# Mutating a minibinder against S-adenosylmethionine decarboxylase

## The starting design

The starting design was a 93-residue minibinder against the S-adenosylmethionine decarboxylase proenzyme of Nitrososphaerota, possibly just one domain of that protein. All structures and binding outcomes here were computed, not measured.

Target sequence: MRGGSRAGHPVSNSKGLGRHLIVELFGCDPGILSDPNLLDEILTEAALYSGATIVGRYREKFGGGGGVSAIVVIKESHISIHTWPELGYAALDIYTCGESVDPWKAYEFIVGKLEPANVGAFEIIRGLNVERYMRMSLQAQEEKIRGG

Starting binder sequence: DLYVYSPAFQLQLGAVVKQVVAEIKANPGKDEYEDDAQIGNYSIDIDVTVDGDDYNFKLIIKDDDGEVVAYADAWFNDKENIIKLGPDDPDDQ

Folding the sequences together gives this model.
Amino acid sequence: MRGGSRAGHPVSNSKGLGRHLIVELFGCDPGILSDPNLLDEILTEAALYSGATIVGRYREKFGGGGGVSAIVVIKESHISIHTWPELGYAALDIYTCGESVDPWKAYEFIVGKLEPANVGAFEIIRGLNVERYMRMSLQAQEEKIRGG
Amino acid sequence: DLYVYSPAFQLQLGAVVKQVVAEIKANPGKDEYEDDAQIGNYSIDIDVTVDGDDYNFKLIIKDDDGEVVAYADAWFNDKENIIKLGPDDPDDQ
């Protein structure tokens, strides 16, 4: 079976520096969402499945509602999750740079482990047209110095 | 002009994509649809091709003078509830 449907569907854009997935996970098991060590392991395995190289890991369970924040830092990016077990909700973001890392594989793995009842996912491009921003910033700085 | 490449604008385009898909699902029966939308002072011309669960968007982003400032492709998959959006430089058209 093909992984996430994104892998086989092209969108033409080669101008950015990174792919950033913004993911909503609804109807997740509160037991999974409240377990910082399990979430850390899930994110770690997702990073490896995506082709990423892990450079750091952190997780923390917060008081009150028992929510967890977990992050895996990969060589050029991260995977992070923040959970609300009492709502069955998790906010997941997957940021990858480089051609060899596929953020949708990490998405696929995490969704498979958390088994949400509903999901929503949106890929945005980071660092889009950075060279244009650099040229405009340099022009604005030069005009300010000369005009002022 | 640079704002249309920002993550904020990309998210607003995503909201437009979802709204248009909802409208198409409410009035089905064609493989191609045309629509328009507004994001702030930018007008968006929209062409959608429907192929099963895939909605393929061509978006033309114009400023309030009517000048094209960006193009974007988008893909929405209704089965997976996934959006991929890629704004393009007009010079690549």

The binder's fifth strand ran alongside a target strand, with Asn81 and Ile83 making backbone hydrogen bonds to the target's Ala121 and Glu123. Its first helix rested on the target's Phe122 and Ile124, while its acidic tail formed salt bridges with the target's Lys15 and Arg132.

Each round mutated the current lead, meaning the best design up to that point.

## Round 1: L2E

Leu2, in the binder's opening loop, lay against the target's Arg132, Tyr133 and Met136, and its backbone hydrogen-bonded to Tyr133. The L2E variant had a predicted affinity similar to that of the starting design, which remained the lead. Glutamate only grazed those residues, suggesting that this patch contributed little.

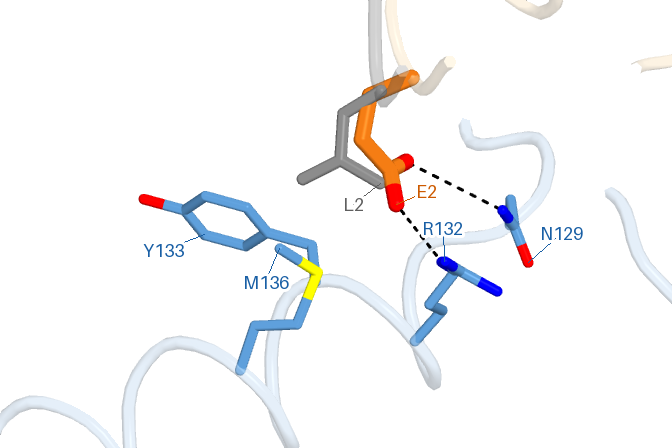
L2E near the target's Asn129, Arg132, Tyr133 and Met136, with the old side chain gray, the new one orange and target residues blue. In every panel, a dashed line is a polar contact in that particular model; some don't hold up in repeat predictions, and the text doesn't count them.

## Round 2: L85V and D89Y

The binder's Leu85, on strand 5, touched the target's Phe122, while Asp89, in the tail, touched Lys15 and formed a salt bridge with Arg132. According to the model, L85V and D89Y together likely enhanced binding, and both were carried forward.

Val85 still met Phe122, and Tyr89 settled against the target's Leu128 and Asn129, although the binder's Asp91 lost its own bridge to Arg132. Valine suits strands and tyrosine offers a broad packing surface, but neither mutation was tested alone, so the credit could not be assigned.

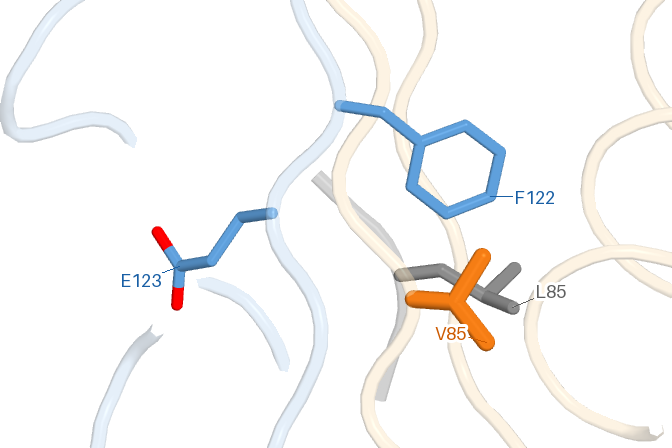
L85V beside the target's Phe122 and Glu123.

## Round 3: W75Y

Trp75, on binder strand 4, lay against the target's Arg6 and His9 and hydrogen-bonded to His9. W75Y was predicted to leave affinity about the same, and it was not kept. The smaller ring only brushed Arg6, and nearby binder contacts with the target's His9 and Ser12 disappeared, so these interactions were probably dispensable.

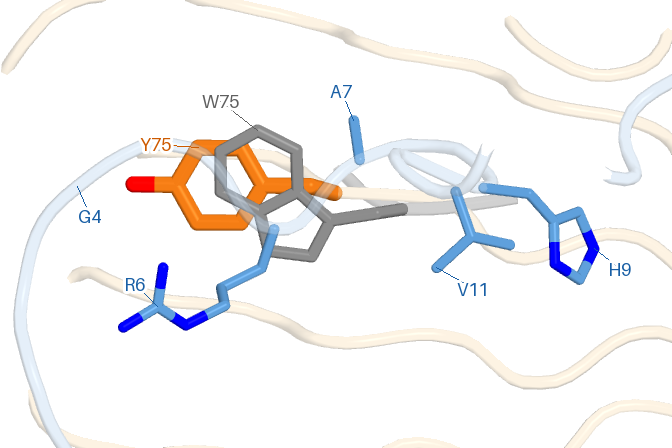
W75Y with the target's Gly4, Arg6, Ala7, His9 and Val11.

## Round 4: N81L

The binder's Asn81, on strand 5, hydrogen-bonded to the backbone of the target's Val119, touched Gly120 and paired backbones with Ala121. When the binder took on N81L, the computed result was an improvement in binding, and this became the current lead.

The binder adopted a different pose, with Leu81 making backbone hydrogen bonds to both Val119 and Ala121. A nonpolar side chain may have favored this longer pairing, though the new pose made a single cause hard to identify.

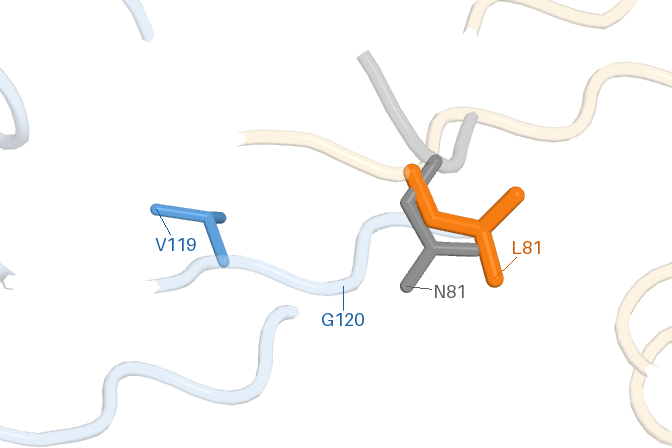
N81L beside the target's Val119 and Gly120.

## Round 5: I83E

Ile83, in the middle of binder strand 5, paired backbones with the target's Ala121 and Glu123 and leaned on Phe122. After I83E, the binder showed a large loss in predicted affinity, and the mutation was discarded.

The variant could not be placed reliably on the target, leaving no new contacts to interpret. A carboxylate is costly to strip of water, which plausibly made it a poor neighbor for Phe122.

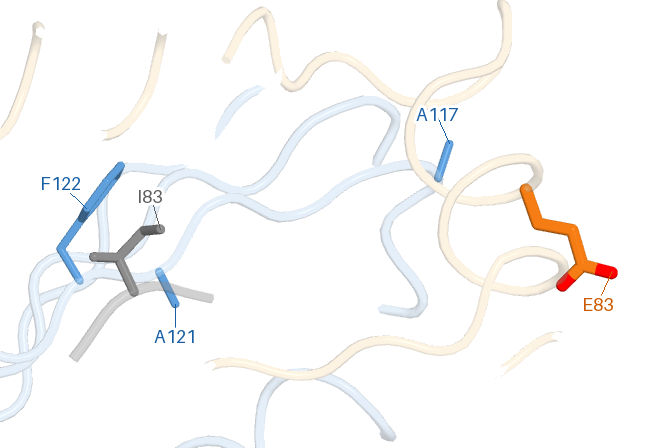
I83E laid onto the earlier design's pose, with the target's Ala117, Ala121 and Phe122.

## Round 6: L11M

Leu11, on the binder's first helix, also touched the target's Phe122. Following L11M, the modelled complex showed improved binding, and the variant became the current lead.

Met11 kept that contact. Elsewhere, the binder's Asp47 gained a salt bridge to the target's Arg6, and its Tyr71 gained a hydrogen bond to the backbone of His9. Flexible methionine may have fitted the aromatic ring more comfortably.

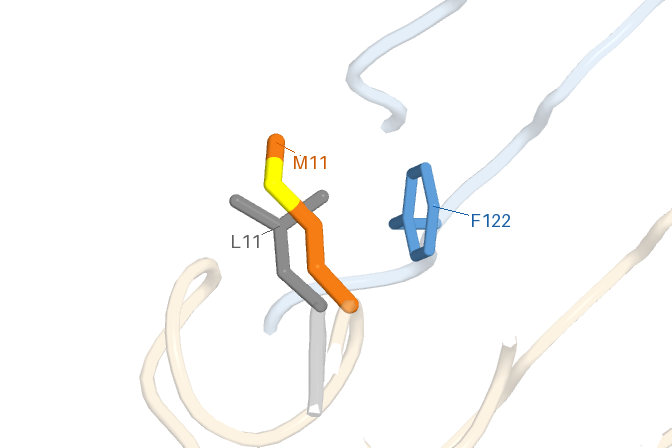
L11M beside the target's Phe122.

## Round 7: D47E

Asp47, on binder strand 2, formed salt bridges with the target's Arg2 and Arg6. The D47E variant had lower predicted affinity than the current lead and was dropped.

Glu47 found no lasting partner, the pose shifted, and the binder's Asp45 lost contact with Arg2. The charge was unchanged, so the extra methylene may have misplaced the carboxylate.

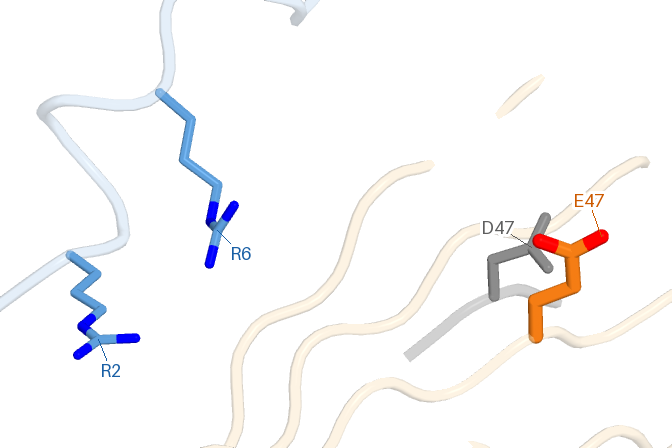
D47E with the target's Arg2 and Arg6.

## Round 8: Q10A

In the current lead, Gln10 on the first helix touched the target's Phe122 and hydrogen-bonded to the backbone of Glu123. The model indicated that Q10A likely strengthened binding, and it was carried forward.

Ala10 still touched Phe122 but gave up the hydrogen bond. The binder's Asp47 also lost its bridge to Arg6, which was evidently not essential, and its Glu80 left the target's Tyr107. These losses did not explain the gain; perhaps small, helix-favoring alanine simply fitted better.

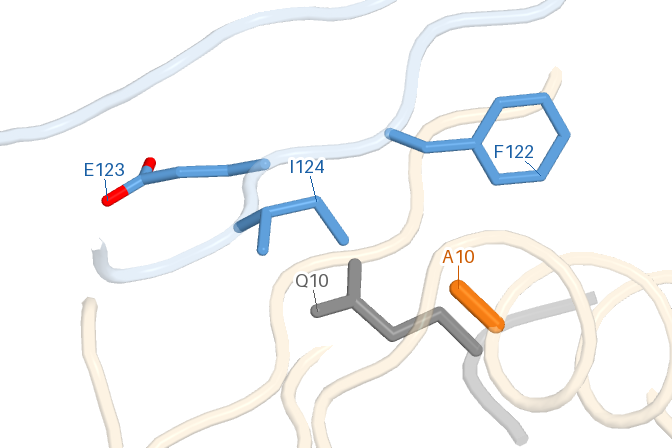
Q10A with the target's Phe122, Glu123 and Ile124.

## Round 9: P87I

Pro87, in the loop after binder strand 5, rested on the target's Leu128. P87I was predicted to compromise affinity severely, so proline stayed.

The pose shifted, leaving Ile87 in only glancing contact with the target's Ile125. Proline restricts the backbone and may have held this loop in a shape that isoleucine could not maintain.

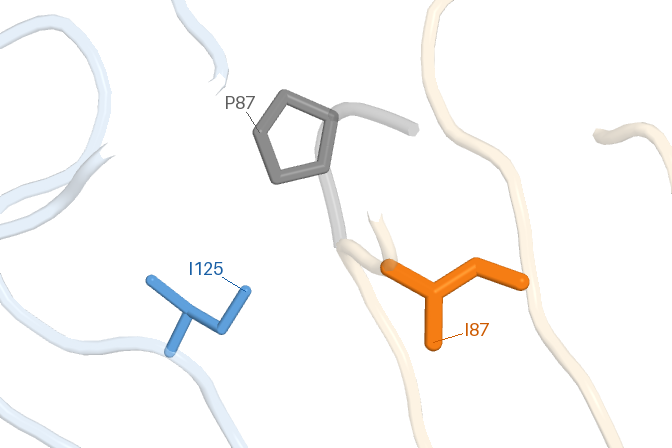
P87I near the target's Ile125, with the old binder laid onto the new pose.

## Round 10: D54E

Asp54, on binder strand 3, had no consistent contact with the target. With D54E, the computed result was essentially no change in binding, and the lead stood. Glu54 made no lasting contact either, as might be expected of a conservative swap away from the interface.

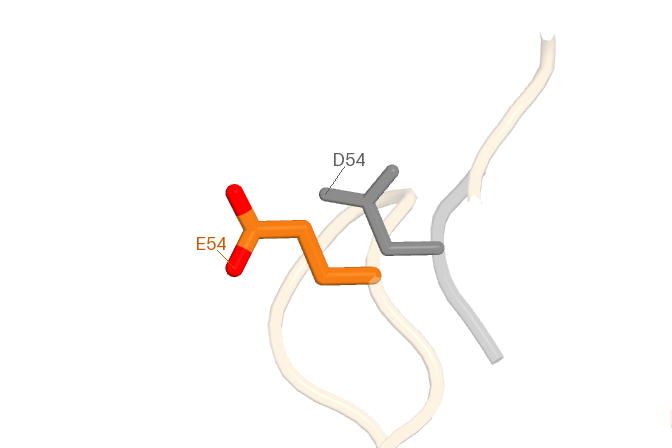
D54E, with no target residue close enough to be drawn.

## Round 11: I83V

The binder's Ile83 still paired with the target's Ala121 and Glu123 and touched Phe122. After I83V, the binder showed a predicted gain in affinity and became the current lead.

Val83 preserved all those interactions, while the binder's Leu81 now reached Phe122 and its Glu80 returned to Tyr107. Unlike glutamate, valine remained nonpolar and beta-branched, and being slightly smaller than isoleucine may have let the strand settle closer.

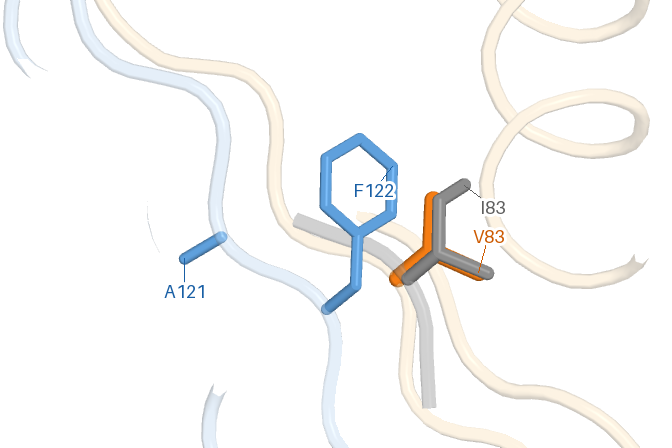
I83V beside the target's Ala121 and Phe122.

## Round 12: Y71F

By this point Tyr71, on binder strand 4, no longer held a persistent contact with the target. Following Y71F, the modelled complex showed roughly unchanged binding, and the mutation was not kept. Phe71 likewise had no regular partner, so the hydroxyl seemed unimportant. The binder's Glu80 lost its Tyr107 contact at no evident cost.

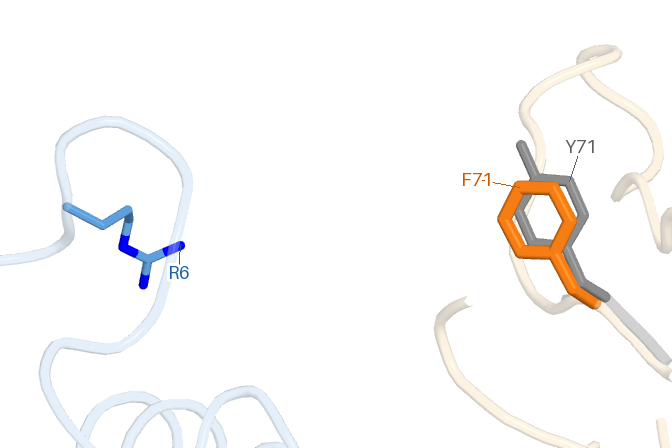
Y71F with the target's Arg6.

## Round 13: L81E

The binder's Leu81 paired backbones with the target's Val119 and Ala121 and lay against Phe122. The L81E variant had far lower predicted affinity, so leucine was retained.

The pose shifted, Glu81 scarcely reached Val119, and the binder's Glu80 lost Tyr107. With leucine favored over both asparagine and glutamate, this position appeared to prefer a nonpolar side chain and to tolerate a negative charge poorly.

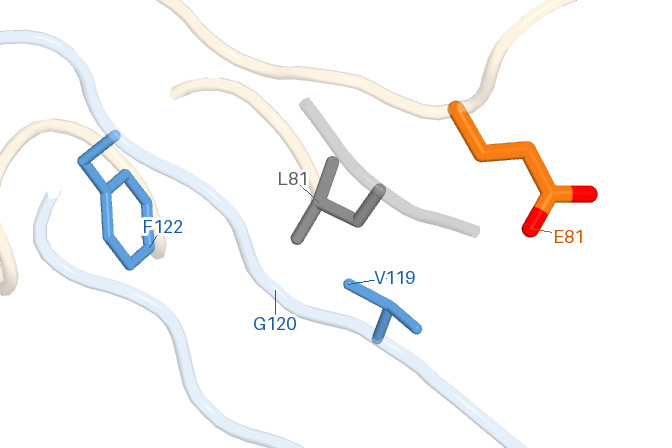
L81E with the target's Val119, Gly120 and Phe122.

## Round 14: I82M

Ile82, pointing from the opposite face of binder strand 5, rested on the target's Trp104. By the model's account, I82M likely diminished binding, and it was set aside.

Met82 still touched Trp104, but the binder's Asp78 lost a backbone hydrogen bond to the target's Asn118. Beta-branched isoleucine may have steadied the strand better than flexible methionine.

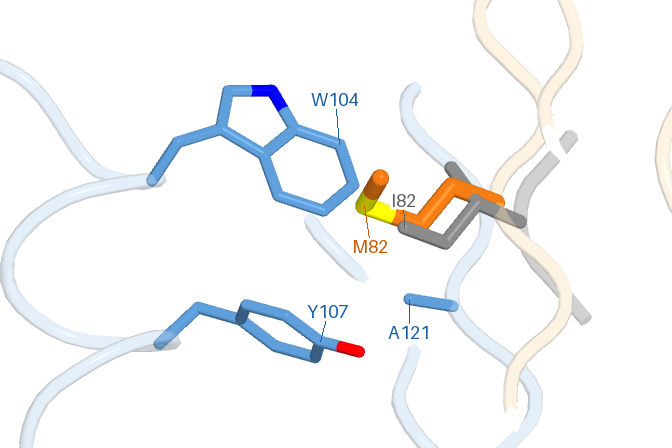
I82M with the target's Trp104, Tyr107 and Ala121.

## Round 15: V85I

Val85, on binder strand 5, now paired backbones with the target's Glu123. V85I was predicted to have little effect on affinity, and valine stayed. Ile85 made the same backbone interaction, suggesting that either beta-branched residue served.

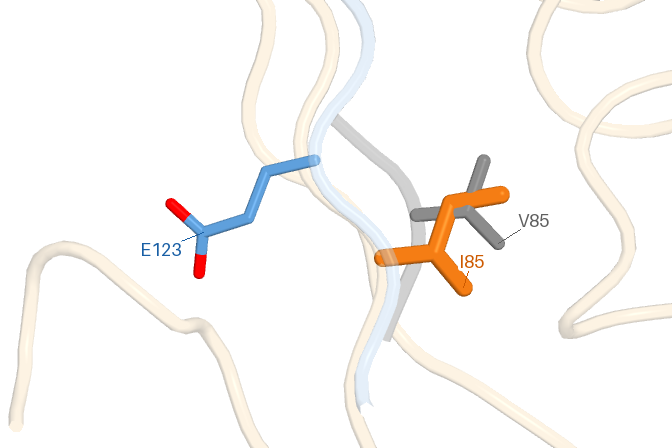
V85I beside the target's Glu123.

## The final design

The best design came from round 11 and carried Q10A, L11M, N81L, I83V, L85V and D89Y. Its predicted binding was far better than the starting design's, and its interface was modelled with confidence.

Final binder sequence: DLYVYSPAFAMQLGAVVKQVVAEIKANPGKDEYEDDAQIGNYSIDIDVTVDGDDYNFKLIIKDDDGEVVAYADAWFNDKELIVKVGPDYPDDQ

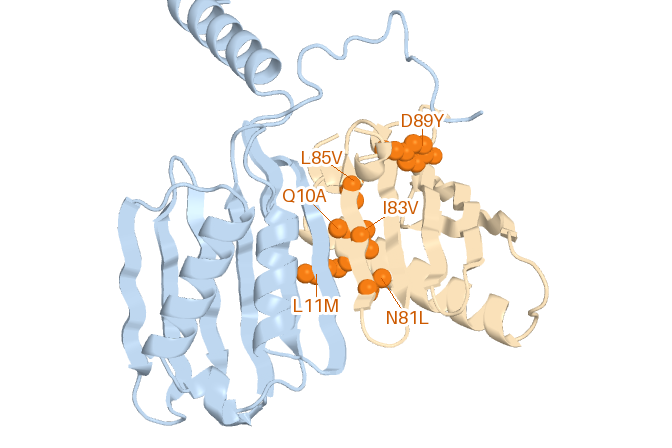
The whole final complex, with the target pale blue, the binder pale orange and side chains that differ from the start shown as orange spheres.

## What this target wants from a binder

Above all, the predictions favored strand pairing, with binder residues 79, 81, 83 and 85 hydrogen-bonded through their backbones to the target's Val119, Ala121 and Glu123. They also favored nonpolar side chains around the target's Phe122: leucine at binder position 81, compact valine at 83, and alanine at 10 and methionine at 11 from the helix. Isoleucine was preferred at 82, against Trp104, as was proline at 87, against Leu128. Valine and isoleucine served about equally at 85.

The changes to avoid, by these predictions, were glutamate at 81 or 83 and isoleucine in place of Pro87, followed by methionine at 82 and lengthening Asp47 to glutamate. The substitutions tried at binder positions 2, 54, 71 and 75 made little computed difference.